Biochemist: How does a small helical binder grip a surface that mixes positive charges, polar groups and greasy side chains? That is the problem posed by our target, a DUF4248 domain-containing protein.

The target sequence is: MQENEVKKSAITINDYYAKLSKKEKSQILGYLITHYGFRYNTIQQKLTGKSDFNPRDLLVVKTVIKEDLWRSN

The starting 72-residue minibinder is: QADRYERIVAIGMVKDILEEAYESGEKANTFYQKNIKKYHKDAEDVGVSPKLFDKYFAIMSPKYEAIIKLLQ

Structural biologist: All the structures and binding outcomes here are computational estimates, and none has been measured.

Biochemist: In binder helix 1, Ile8 rests on target Ile33, Val9 on target Ser26, Leu29 and Tyr40, and Glu19 forms a salt bridge with target Arg39. Should I8L/V9K/E19W be considered a gain-of-binding mutant?

Structural biologist: No, it is predicted to lose heavily. The binder sits differently, with Leu8 and Lys9 lacking steady contacts and Trp19 against target Arg56. Lysine may suit the greasy patch poorly, though the lost salt bridge could also matter.

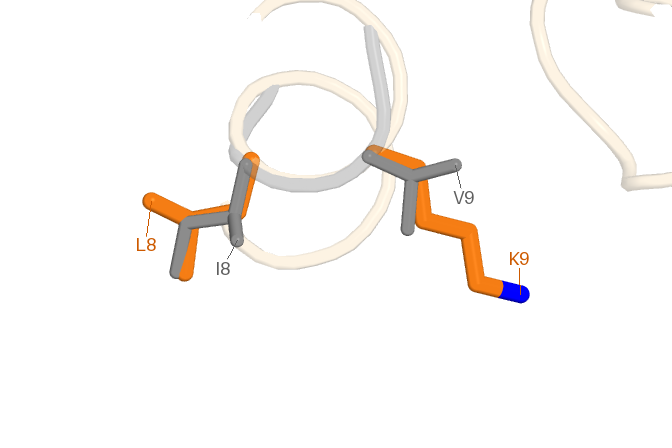
V9K and I8L, with the old binder overlaid on the new pose, old side chains gray and new ones orange; target residues, blue elsewhere, are too distant to draw. These views use one predicted model apiece and draw its polar contacts as dashes; a bond that most other predictions lack is treated as absent in the text.

Biochemist: In binder helix 2, Val46 touches target Leu29 and shares a backbone hydrogen bond with target Ser26. Binder Asp42 and, in helix 3, Phe57 lack steady contacts. Would D42E/V46D/F57I make the binder better?

Structural biologist: Probably, yes, according to the prediction, and this becomes the working design. Asp46 keeps valine's contacts and adds hydrogen bonds to target Tyr17, Tyr40 and Gln44, whose hydroxyls and amide can donate to a carboxylate. Glu42 grazes target Tyr40, and Ile57 stays clear. No single replacement can take the credit.

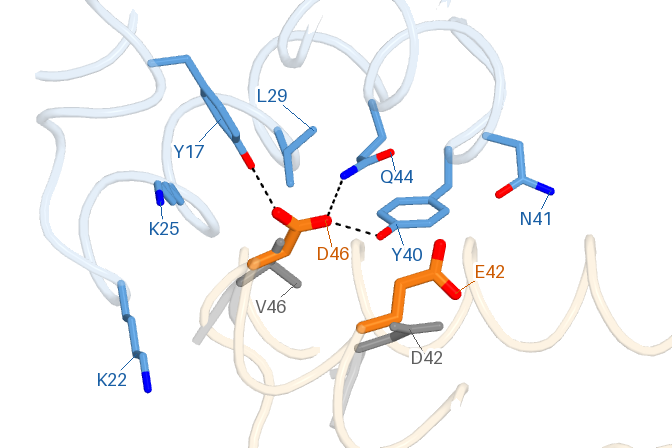
V46D and D42E with target Tyr17, Leu29, Tyr40 and Gln44.

Biochemist: Binder Arg4 brushes target Thr34, and Asp45 brushes target Lys22 and Lys25. Does R4M/D45L improve binding?

Structural biologist: No, predicted binding is much worse. Met4 disengages, while Leu45 only skims the lysines. Binder Tyr5 reaches target Asn73, but Asp16 loses its packing against target Asn41 and Asp46 its hydrogen bond to target Gln44, suggesting a wider disturbance.

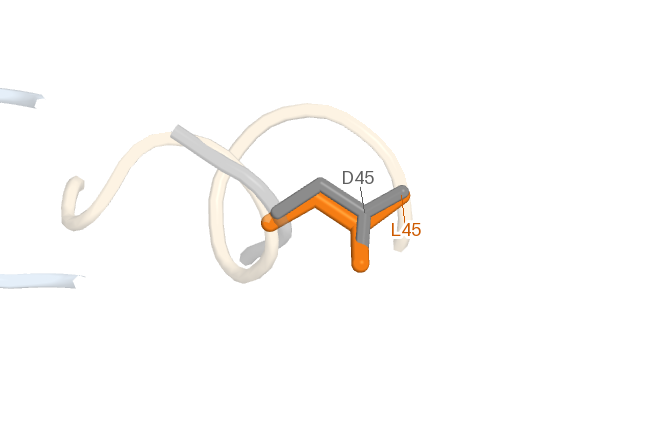
D45L, with no target residue near enough to draw.

Biochemist: The backbone of binder Ala2, in a loop, hydrogen-bonds to target Gln27. Tyr5 lies against target Gln27, Gly30 and Tyr31 and bonds to His35, while Asp46 holds its polar network. Say we engineer in A2I/Y5I/D46W. Gain, loss, or no real change?

Structural biologist: A large predicted loss, with no reliable placement of the binder. Tryptophan may be too bulky for the space around position 46, although the other replacements could contribute.

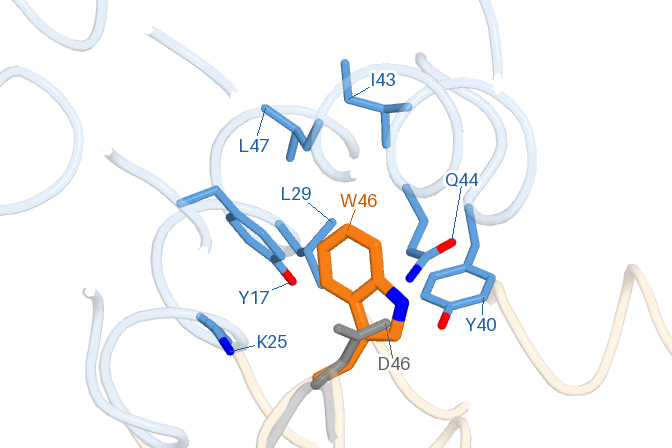
D46W overlaid on the earlier pose, with target Tyr17, Leu29, Tyr40 and Gln44.

Biochemist: Binder Asp45 grazes those lysines, and Ala66 in helix 3 has no steady partner. Should D45Y/A66K count as gaining binding?

Structural biologist: Yes, it gains in the prediction, and both replacements carry forward. Tyr45 settles against target Lys25, perhaps because a broad ring suits lysine's hydrocarbon stem. Binder Asp46 now also packs against target Tyr40, while Tyr5 loses its bond to target His35. Lys66 makes no lasting contact, but could help indirectly.

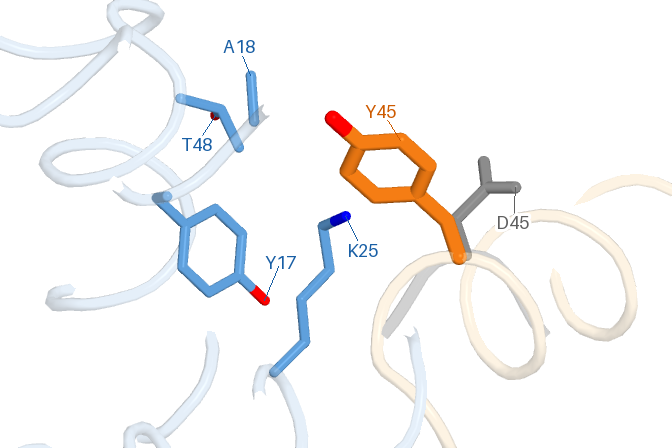
D45Y with target Tyr17, Ala18, Lys25 and Thr48.

Biochemist: Binder Glu23 in helix 1 and Thr30 in helix 2 have no stable target contacts. Would E23D/T30E make the binder better?

Structural biologist: Probably not; the model looks worse. Neither new residue engages the target, so the contacts don't explain it.

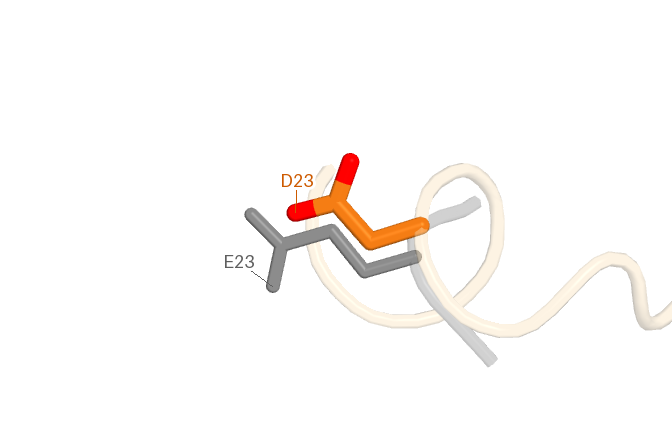
E23D, with no target residue within drawing range.

Biochemist: Binder Arg4 now has no steady partner, while Glu19 pairs with target Arg39. Does R4D/E19R improve binding?

Structural biologist: No, it makes computed binding worse. Asp4 stays unengaged, and Arg19 lies against target Arg39. Trading a salt bridge for neighbouring positive charges is the likely cost.

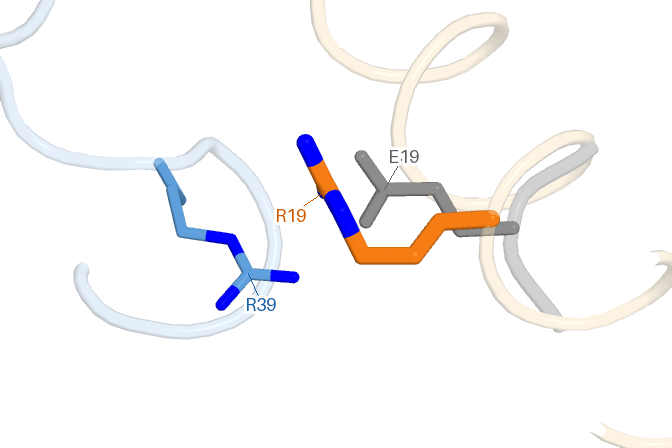
E19R with target Arg39.

Biochemist: In binder helix 2, Glu42 skims target Tyr40 and Glu44 skims target Lys22. Say we introduce E42V/E44D. Gain, loss, or no real change?

Structural biologist: No real change is predicted, so the working design stays. Val42 brushes target Tyr40 and Gln44, and Asp44 forms a salt bridge with target Lys22. Such a pair may earn little where water competes for both charges.

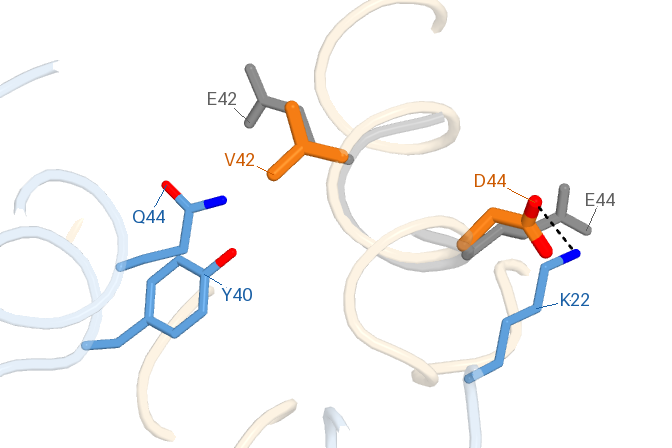
E42V and E44D with target Lys22, Tyr40 and Gln44.

Biochemist: Binder Ala2 now rests on target Lys23 and Tyr45 on target Lys25, while loop residue Gly47 grazes target Lys22 and Ser26. Should A2G/Y45T/G47I be considered a gain?

Structural biologist: No, predicted binding falls sharply, and no dependable arrangement emerges. Losing the ring could matter, as could crowding a loop that may need glycine's small size or flexibility.

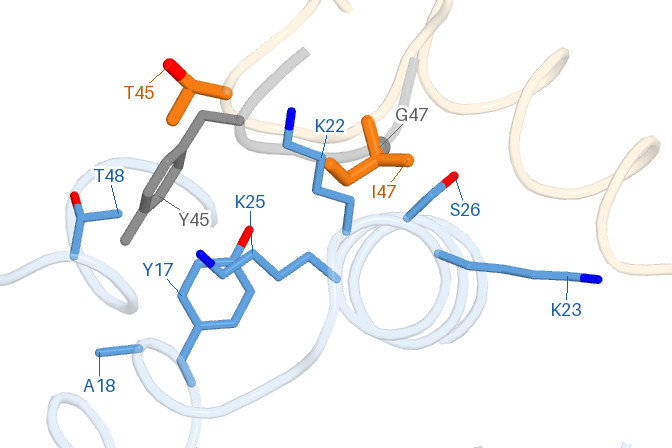
G47I and Y45T with target Lys22, Lys25 and Ser26.

Biochemist: Binder Asp16, in helix 1, pairs with target Arg39 and lies against target Asn41, hydrogen-bonding to its backbone. Val9 covers the greasy patch, and Gly47 sits by target Ser26. Would V9R/D16M/G47D make a better binder?

Structural biologist: Probably not; it looks far worse, and the modelled pose is uncertain. Charge on the greasy patch, a missing carboxylate and loss of the glycine are all plausible causes.

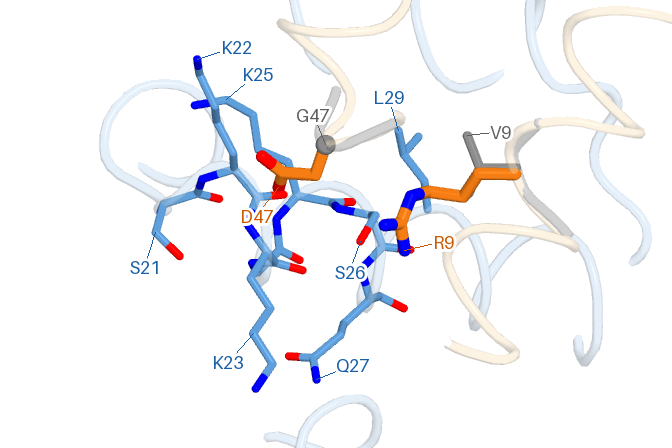
V9R and G47D overlaid on the earlier pose, with target Lys22, Ser26 and Leu29.

Biochemist: Binder Met13, in helix 1, leans on target Tyr40, as does Asp46 within its network. Does M13I/D46T improve binding?

Structural biologist: No, expected binding is far worse, with no trustworthy pose. Branched isoleucine may fit against that ring less well than flexible methionine, but threonine's effect can't be separated out.

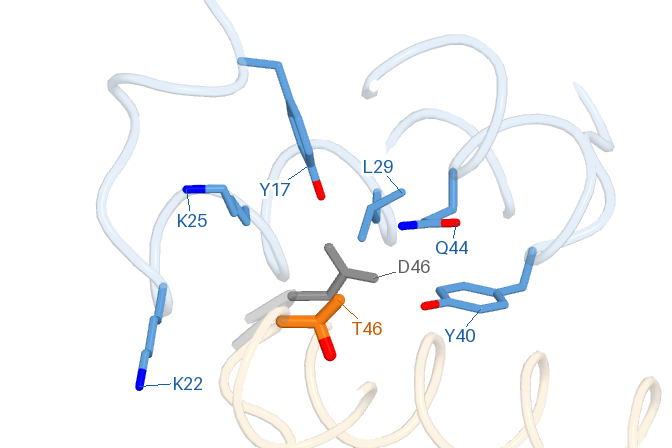
D46T with target Tyr17, Leu29, Tyr40 and Gln44.

Biochemist: Binder Tyr5 covers target Gln27, Gly30 and Tyr31, and Tyr45 meets target Lys25. With Y5S/Y45E, is it gain, loss, or no real change?

Structural biologist: A predicted loss. Ser5 retains only target Gln27, though binder Ile8 gains target Gly30 and Thr34. Glu45 merely brushes target Lys22 and Lys25, suggesting that opposite charge doesn't substitute for the ring's packing.

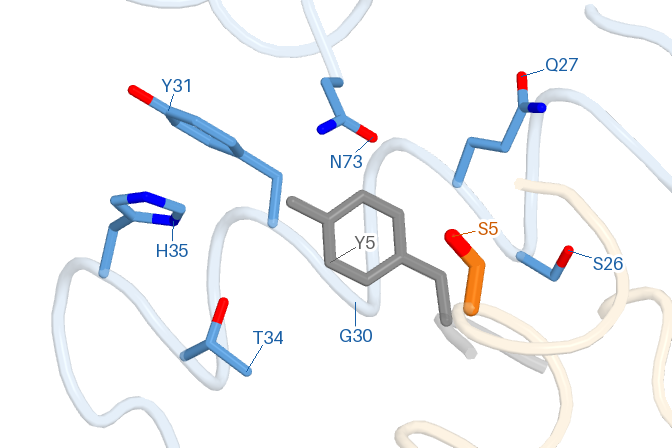
Y5S with target Gln27, Gly30, Tyr31 and Thr34.

Biochemist: Binder Glu44 lightly touches target Lys22, and Gly47 skims target Lys22 and Ser26. Should E44F/G47I count as a gain?

Structural biologist: No, it loses badly in the prediction, and the binder can't be placed reliably. Each mutant replacing Gly47 behaves this way, which implicates the glycine, although it never changes alone.

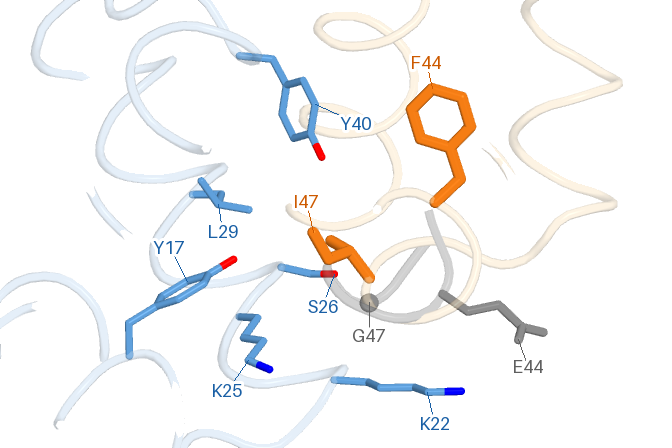
G47I and E44F with target Lys22, Lys25 and Ser26.

Biochemist: Binder Ile8 meets target Ile33, Asp16 holds target Arg39 and Asn41, and Tyr45 rests on target Lys25. Would I8Q/D16Q/Y45N be better?

Structural biologist: Probably not; modelled binding is worse. Gln8 and Asn45 make only glancing contacts. Gln16 still touches target Asn41, but offers target Arg39 a hydrogen bond instead of a salt bridge. Binder Tyr5 regains target His35, while Asp46 loses packing against target Tyr40. Looser packing and weaker charge pairing may both contribute.

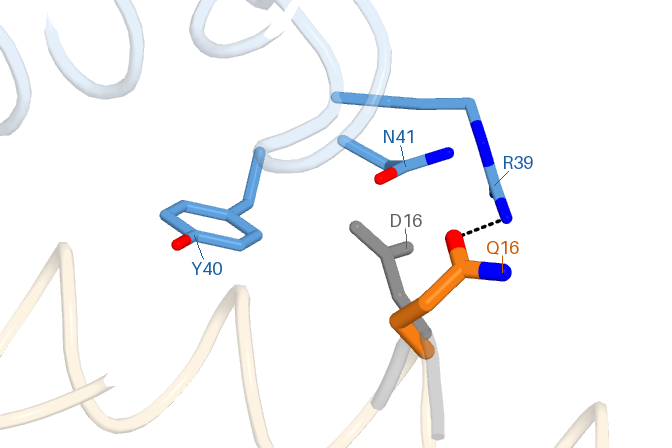
D16Q with target Arg39, Tyr40 and Asn41.

Biochemist: Binder Tyr5 still covers target Gln27, Gly30 and Tyr31, while Tyr56 in helix 3 has no steady target contact. Does Y5S/Y56A improve binding?

Structural biologist: Yes, predicted binding improves, making this the working design. Ser5 touches target Gln27, Ile8 again gains target Gly30 and Thr34, and Ala56 stays clear. A smaller residue 5 may let helix 1 settle closer, though Y56A could act indirectly. The earlier loss with Y5S therefore points toward Y45E.

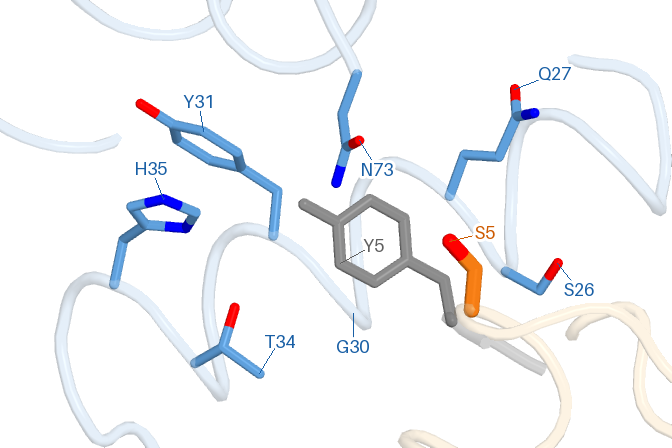
Y5S with target Gln27, Gly30, Tyr31 and Thr34.

Biochemist: Binder Ser5 touches target Gln27, and Asp46 bonds to target Tyr17, Tyr40 and Gln44. Say we engineer in S5D/D46V. Gain, loss, or no real change?

Structural biologist: No real change in computed binding, so neither is kept. Asp5 still meets target Gln27. Val46 loses the side-chain hydrogen bonds but keeps the backbone bond to target Ser26 and packing against target Leu29 and Tyr40. Perhaps those lost bonds barely repay stripping water from aspartate, or Asp5 compensates.

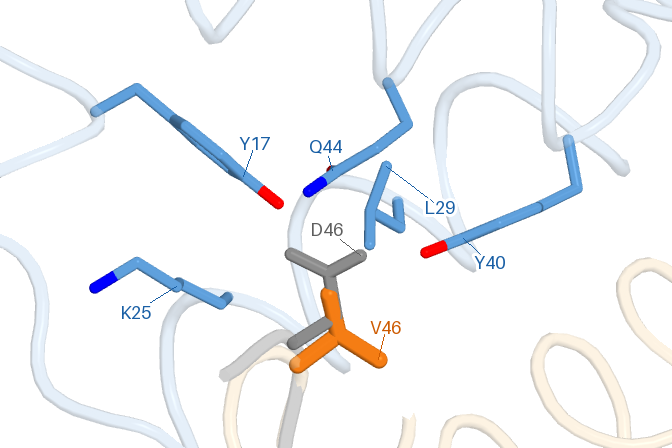
D46V with target Tyr17, Leu29, Tyr40 and Gln44.

Biochemist: Which design comes out best overall?

Structural biologist: The one carrying Y5S, D42E, D45Y, V46D, Y56A, F57I and A66K. Its predicted binding is far better than the starting design's, and its interface is modelled with confidence.

Its sequence is: QADRSERIVAIGMVKDILEEAYESGEKANTFYQKNIKKYHKEAEYDGVSPKLFDKAIAIMSPKYEKIIKLLQ

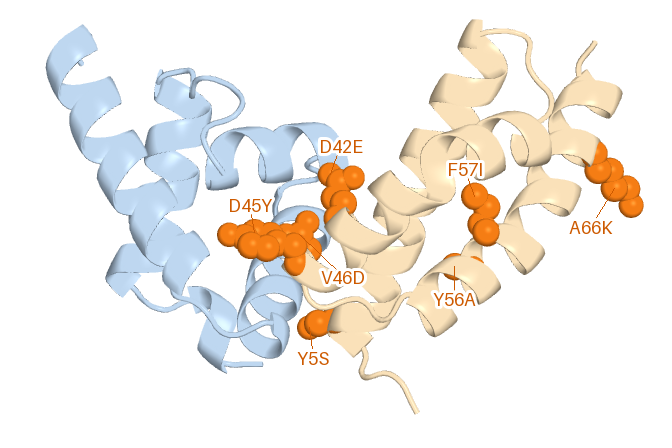
The final complex, target pale blue and binder pale orange, with side chains that differ from the start as orange spheres.

Biochemist: So what does this target want from a binder?

Structural biologist: Replacements come in groups here, so individual preferences are inferences. Along binder helix 1, the predictions favor hydrophobic side chains: Ile8 against target Gly30, Ile33 and Thr34, Val9 against target Ser26, Leu29 and Tyr40, and Met13 against that same tyrosine. They favor carboxylates at binder positions 16 and 19 facing target Arg39, while a small serine suffices at 5.

In binder helix 2, they favor tyrosine at 45 against target Lys25, then aspartate or valine at 46, with its backbone bonded to target Ser26. Glycine should follow in the loop. They argue against positive charge at binder positions 9 or 19, great bulk at 46, and giving up Tyr45 or Gly47.